Reading a minibinder interface on an archaeal DUF91 protein

The binder covers a patch of strands, loops and helices on an archaeal DUF91 domain-containing protein, where hydrophobic side chains lie among many acidic ones and a few arginines. All structures and binding changes here are computed by a model that judges predicted interfaces, and none is measured.

Target sequence: MSIISDVLANRLTLLQSINSTLSFEGDTMDTPIGTRALIRVLDNGELIALEFIEPEGMWSESDVLEEYAETVEEGINTTIIVSENEKDKIREEFGQDSIIKIISYDEIGSSLQYIS

Starting 66-residue binder: SAASLRSAEFRWFRRTVEKFLEPLMTPEEIRRLKEAKDAEEYKKAAKKAEKGVKERMAAEEEEEEQ

Each trial mutates the best design so far and is compared with it. Mutated residues are always the binder's, and the partners they touch are the target's.

Q: Trial 1 makes F13Y/E65Q. Phe13, in the first helix, rests against target Asp27 and Met29, while Glu65 has no steady partner. What happens?

A: Binding is predicted to strengthen, and both mutations are kept. Tyr13 stays against Met29 and hydrogen-bonds to Asp27, while binder Lys47 gains a salt bridge to that aspartate. The added hydroxyl plausibly helps, though it is not tested alone.

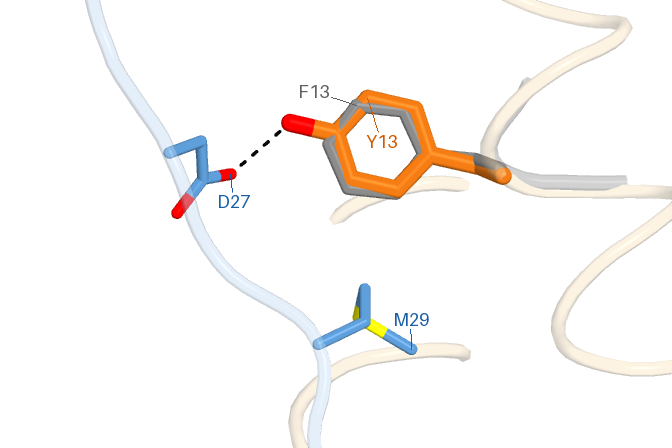
F13Y beside target Asp27 and Met29, with the old side chain gray, the new one orange and target residues blue. In every panel, a dashed line is a polar contact in that particular model; only those that persist from model to model count as bonds in the text.

Q: Loop residue Leu5 touches target Leu42 and Leu47, and first-helix Glu9 forms a salt bridge with Arg40. What does L5S/E9R do?

A: It is predicted to weaken binding greatly. Ser5 only grazes Leu47, and Arg9 puts positive charge beside Arg40. Lost hydrophobic contact and repulsion may both contribute.

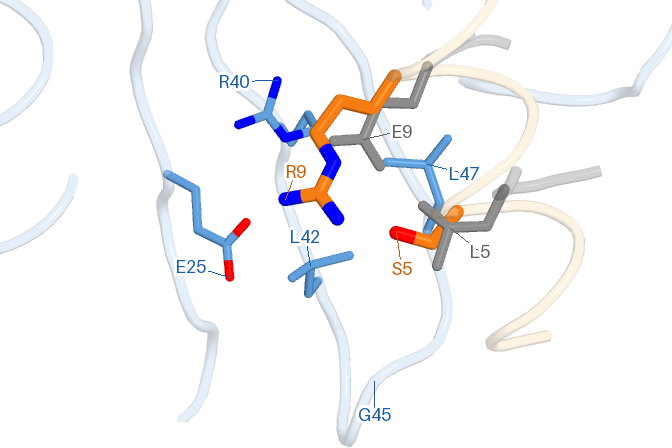
L5S/E9R with target Arg40, Leu42 and Leu47.

Q: Phe20 nestles among target Thr31, Ile33, Met58, Glu61 and Val64, while Leu21 skims Met29 through Pro32. How does F20Y/L21Y fare?

A: Predicted binding weakens. Tyr21 hydrogen-bonds to the Asp30 backbone, but Tyr20 touches only Thr31 and Pro32. The largely hydrophobic pocket may not accommodate a hydroxyl.

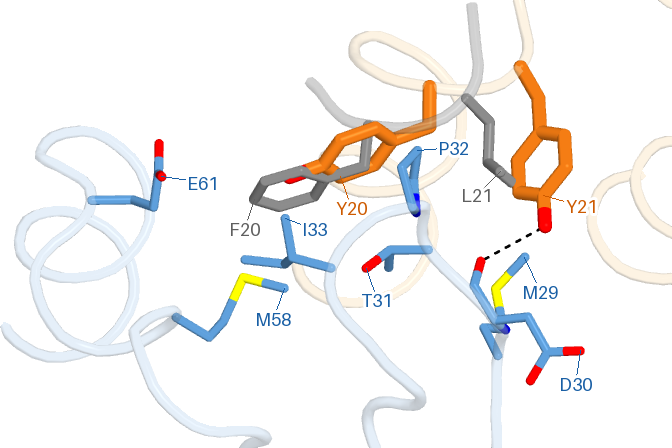
F20Y/L21Y with target Asp30, Thr31, Pro32, Ile33 and Met58.

Q: Ser4 has no steady partner, whereas Arg15 forms salt bridges with target Asp63, Glu66 and Glu70. What about S4H/R15F?

A: Predicted binding holds about level, and the pair is not kept. Phe15 trades the bridges for contact with Glu67, His4 reaches Glu74 and Ile76, and binder Lys19 pairs with Asp63. Gains may offset losses.

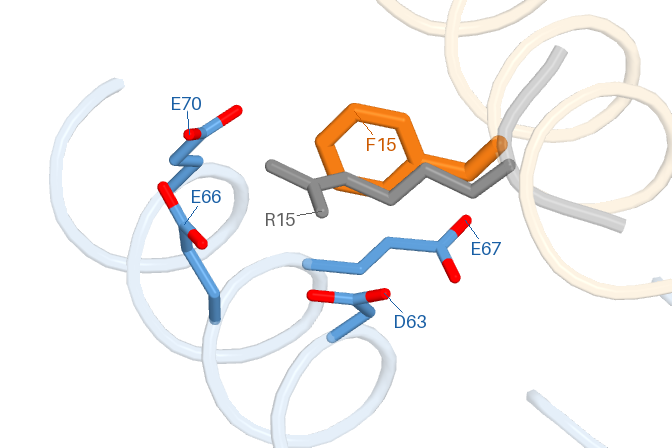
R15F with target Asp63, Glu66, Glu67 and Glu70.

Q: Arg11 bridges to target Glu70 and Glu74 and hydrogen-bonds to Thr71, while Tyr13 bonds to Asp27. What follows from R11Y/Y13F?

A: A large weakening of binding is predicted. Tyr11 merely brushes Glu67, and Phe13 cannot hydrogen-bond to Asp27. Both acidic sites lose a polar partner, which probably explains the drop.

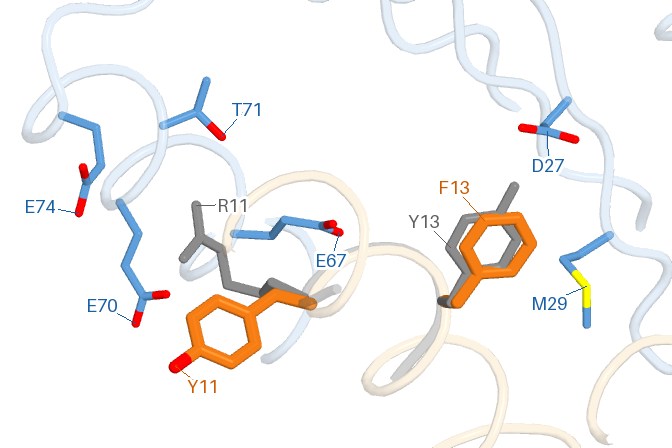
R11Y/Y13F with target Asp27, Glu70, Thr71 and Glu74.

Q: Loop residue Arg6 has no lasting contact, and first-helix Leu24 lies against target Pro32. What does R6S/L24Y bring?

A: This pair is predicted to strengthen binding and is carried forward. Ser6 grazes Leu47, and Tyr24 meets Pro32, joined by binder Val53. Binder Ser4 gains a backbone hydrogen bond with target Arg40. Aromatic rings often sit well against proline, but either mutation could be responsible.

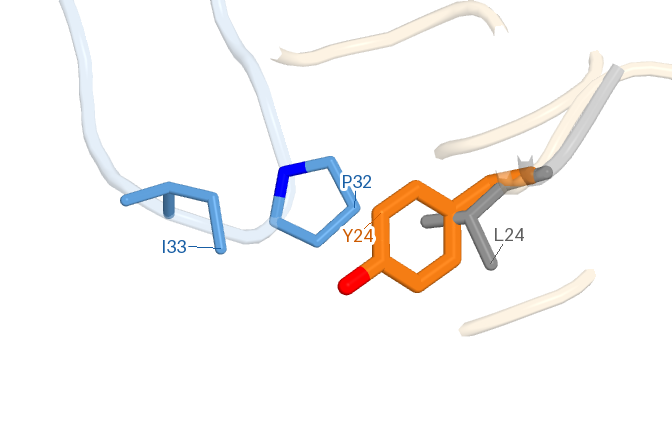
L24Y with target Pro32 and Ile33.

Q: Thr16 touches target Met29 and hydrogen-bonds to Arg36, and Phe20 occupies its pocket a helical turn away. How does T16R/F20W do?

A: Binding is predicted to weaken sharply, and the model cannot place the binder reliably. Crowding by the larger side chains, or repulsion from Arg36, is a possible cause.

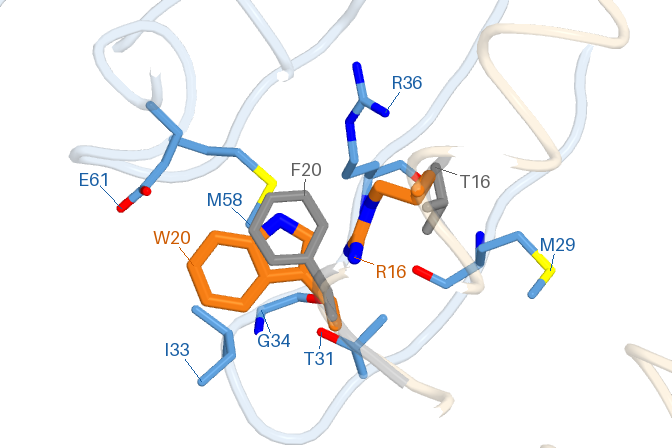
T16R/F20W laid onto the earlier design's pose, with target Met29, Ile33, Arg36 and Met58.

Q: Glu9 pairs with target Arg40, and Arg11 with Glu70 and Glu74. What is the effect of E9K/R11L?

A: Predicted binding weakens greatly. Lys9 sits near the like-charged Arg40, and Leu11 finds no steady partner. Losing charge complementarity at both sites is the likely reason.

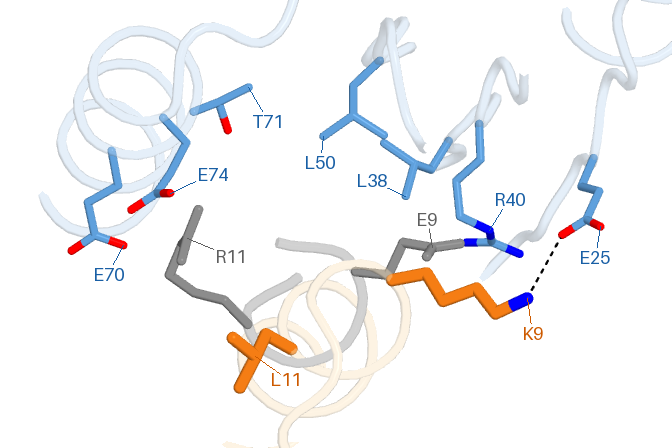
E9K/R11L with target Arg40, Glu70 and Glu74.

Q: R11S/T16L replaces the arginine bridging to target Glu70 and Glu74 and the threonine bonded to Arg36. What results?

A: The model predicts much weaker binding. Ser11 hardly reaches Glu70. Leu16 touches Met29, Thr31 and Arg36 but cannot form the hydrogen bond, so extra hydrophobic contact apparently fails to repay the polar losses.

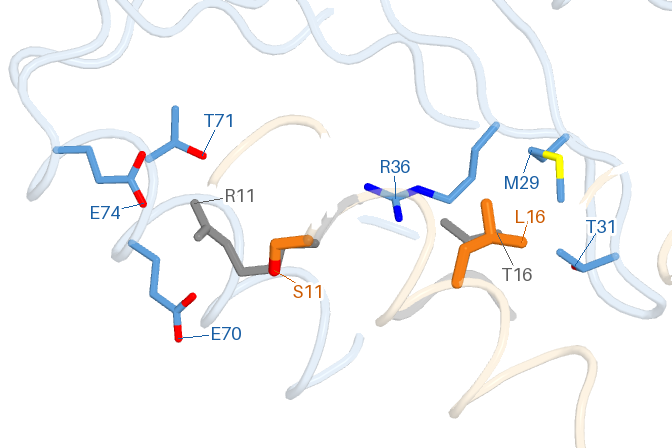
R11S/T16L with target Met29, Arg36, Glu70 and Glu74.

Q: Ser4 bonds through backbone to target Arg40, and Leu21 touches Thr31. How does S4V/L21F compare?

A: It is predicted to weaken binding. Val4 loses the bond. Phe21 spreads across Met29 through Pro32, but binder Thr16 loses packing against Arg36, as does Val53 against Pro32. The ring may be displacing its neighbours.

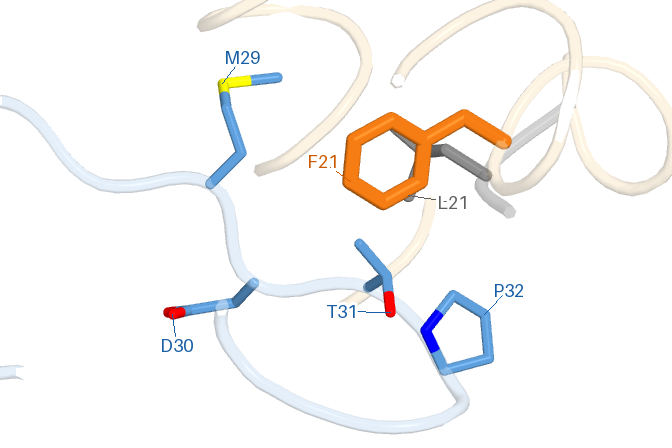
L21F with target Met29, Asp30, Thr31 and Pro32.

Q: Arg11 pairs with target Glu70 and Glu74, and third-helix Lys54 with Asp30. What comes of R11F/K54E?

A: Weaker binding is predicted. Phe11 only skims Glu67, and Glu54 has no steady partner. Both mutations remove positive charge facing acidic residues, which probably accounts for the loss.

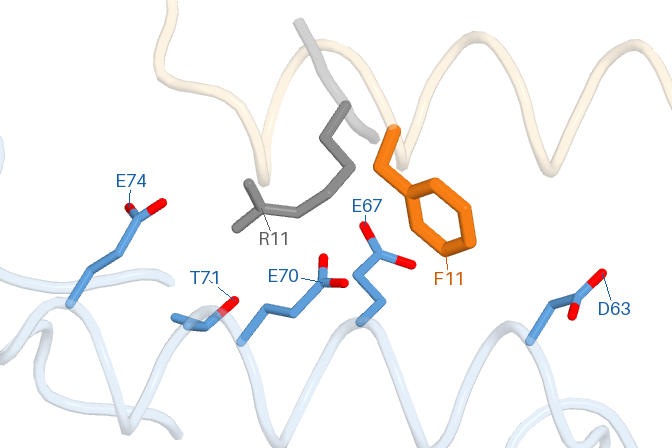
R11F with target Glu67, Glu70 and Glu74.

Q: Second-helix Lys34 has no steady target contact. Third-helix Glu50 touches Met29 and bonds to the Asp30 backbone, close to that residue's negative charge. What does K34E/E50A do?

A: Predicted binding is essentially unchanged, and neither mutation is kept. Glu34 finds no partner, and Ala50 only brushes Met29 and Asp30. Relief from repulsion may balance the lost contacts.

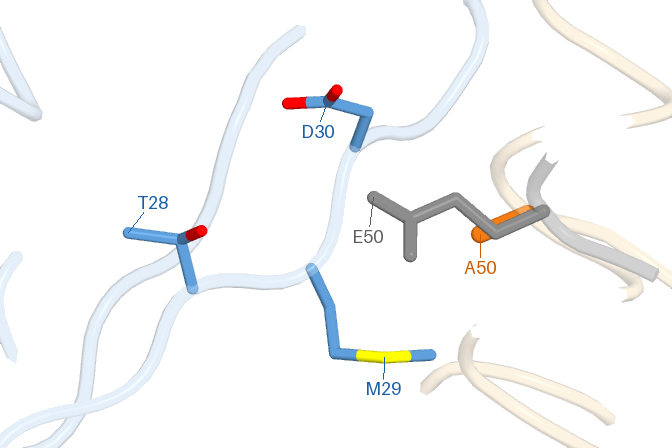
E50A with target Thr28, Met29 and Asp30.

Q: Ala8 lightly touches target Leu50, Glu74 and Ile76, while Thr16 sits against Met29 and Arg36. What happens with A8K/T16Y?

A: Binding is predicted to weaken severely, and no trustworthy docking emerges. The larger side chains may not fit, though there are no reliable contacts to confirm this.

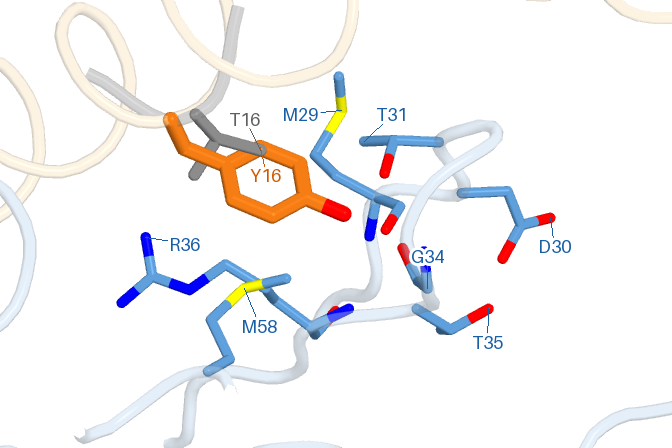
T16Y laid onto the earlier design's pose, with target Met29, Thr31 and Arg36.

Q: Glu9 forms a salt bridge with target Arg40, and Lys19 with Asp63. How does E9K/K19R turn out?

A: Predicted binding weakens. Arg19 bridges to both Glu61 and Asp63, but Lys9 scarcely contacts Arg40. As in the earlier charge reversals at position 9, the lost pairing is the likelier cause.

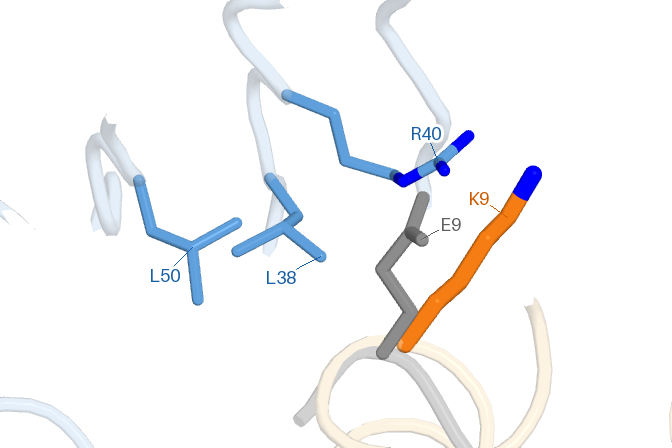
E9K with target Leu38, Arg40 and Leu50.

Q: Arg11 faces target Glu70 and Glu74, and Trp12 lies among Thr28, Met29, Arg36, Ala37, Leu38, Phe52 and Glu67. What does R11H/W12M change?

A: It is predicted to weaken binding substantially. His11 offers a hydrogen bond to Glu70 in place of the salt bridges, and Met12 loses Thr28, Met29 and Ala37. A slim chain probably cannot fill the space of the broad indole ring.

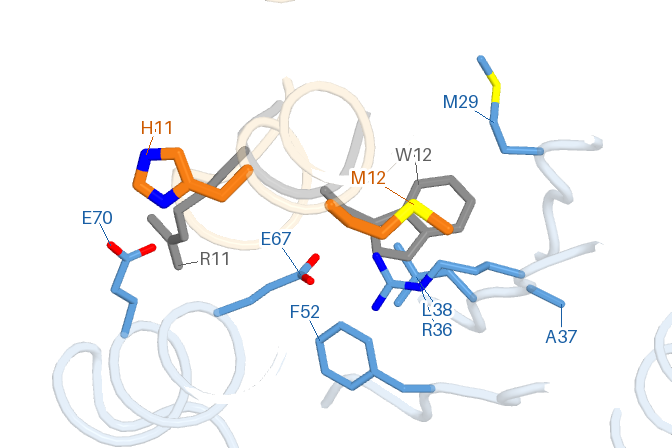
R11H/W12M with target Met29, Ala37, Leu38, Phe52 and Glu70.

Q: Phe20 sits in its pocket, while third-helix Lys47 bridges to target Asp27, bonds to the Thr28 backbone and touches Met29. What about F20V/K47N?

A: Predicted binding becomes far weaker. Val20 keeps only Thr31 and Ile33, Asn47 has no steady partner, and binder Tyr13 loses its bond to Asp27. Both replacements seem too short.

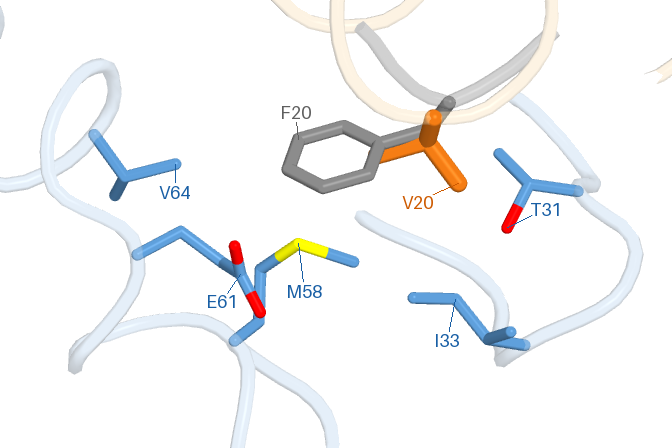
F20V with target Thr31, Ile33, Met58, Glu61 and Val64.

Q: Thr16 contacts target Met29 and Arg36, and Tyr24 rests on Pro32. How does T16D/Y24M perform?

A: The prediction is greatly weakened binding, with the binder's placement uncertain. Aspartate might seem a match for Arg36, but a charge may be costly to bury here, and the ring at 24 is also gone. No dependable contacts settle the cause.

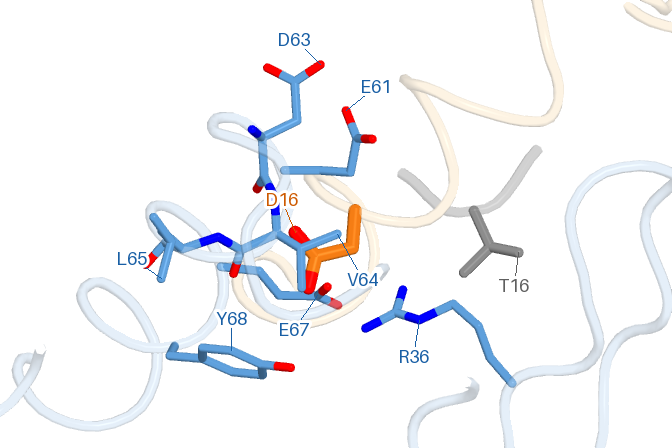
T16D laid onto the earlier design's pose, with target Arg36, Val64 and Glu67.

Q: Ala2 grazes target Arg40, and Lys54 pairs with Asp30. What follows from A2P/K54R?

A: Predicted binding stays about the same, so the pair is set aside. Pro2 has no steady contact, and Arg54 preserves the salt bridge, suggesting that either positive side chain serves.

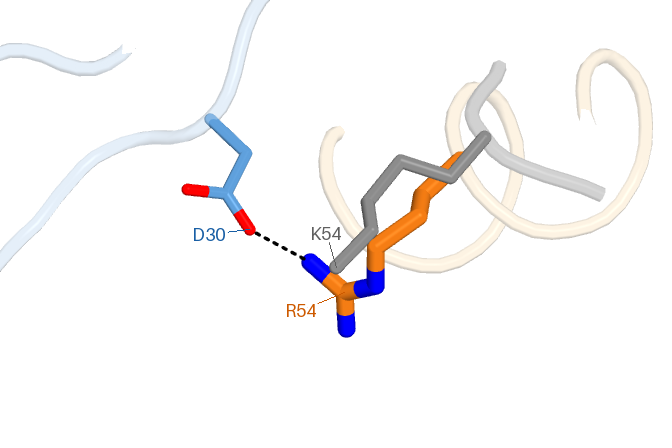
K54R with target Asp30.

Q: Ser7, at the start of the first helix, brushes target Glu74, while Glu50 lies against Met29 and Asp30. What does S7P/E50A do?

A: Binding is predicted to strengthen, and both mutations are kept. Pro7 has no steady partner, Ala50 sheds the charge beside Asp30, and binder Lys19 gains a bridge to target Glu61. E50A made no net difference alongside K34E, so proline may help by steadying the helix start, but the contacts do not clearly explain the gain.

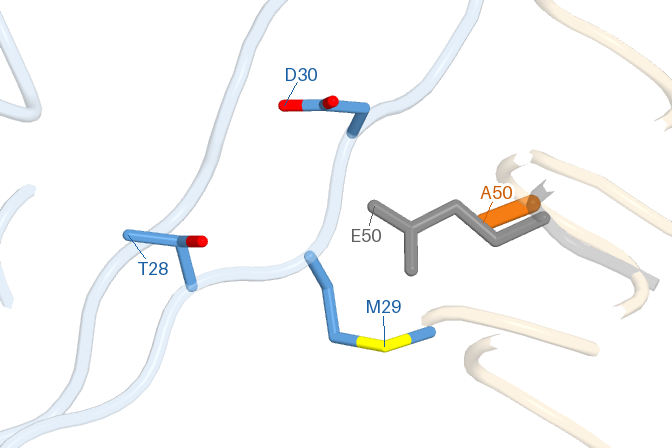
E50A with target Thr28, Met29 and Asp30.

The best design overall carries R6S/S7P/F13Y/L24Y/E50A/E65Q. Its modelled interface is confident, and it is predicted to bind far more strongly than the start.

Final binder sequence: SAASLSPAEFRWYRRTVEKFLEPYMTPEEIRRLKEAKDAEEYKKAAKKAAKGVKERMAAEEEEEQQ

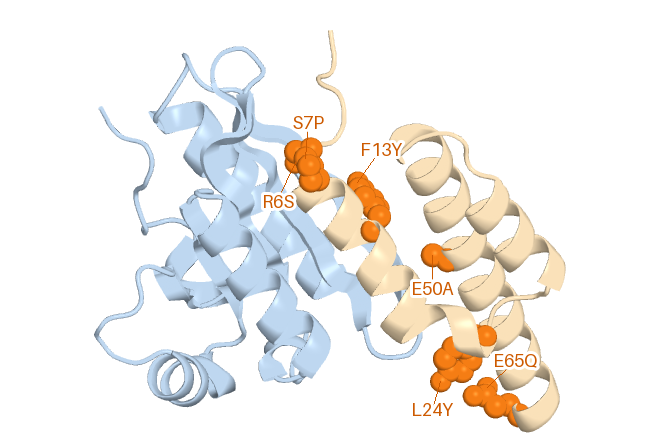
The final complex, with the target pale blue, the binder pale orange and side chains that differ from the start as orange spheres.

The predictions favor a first helix anchored by Trp12, near target Leu38 and Phe52, and by Phe20, near target Ile33, Met58 and Val64. Between them they favor small, uncharged Thr16, bonded to target Arg36. Binder Tyr13 suits target Asp27, and Tyr24 suits Pro32.

Around this core, they favor opposite charges: binder Glu9 for target Arg40, Arg11 for Glu70 and Glu74, Lys47 for Asp27, and lysine or arginine at 54 for Asp30. Binder positions 15 and 50 appear more tolerant.

They disfavor positive charge at binder position 9, loss of arginine at 11, bulk or charge at 16, resizing the anchors at 12 and 20, and aromatic rings at 21. Because every trial pairs mutations, each of these preferences remains an inference.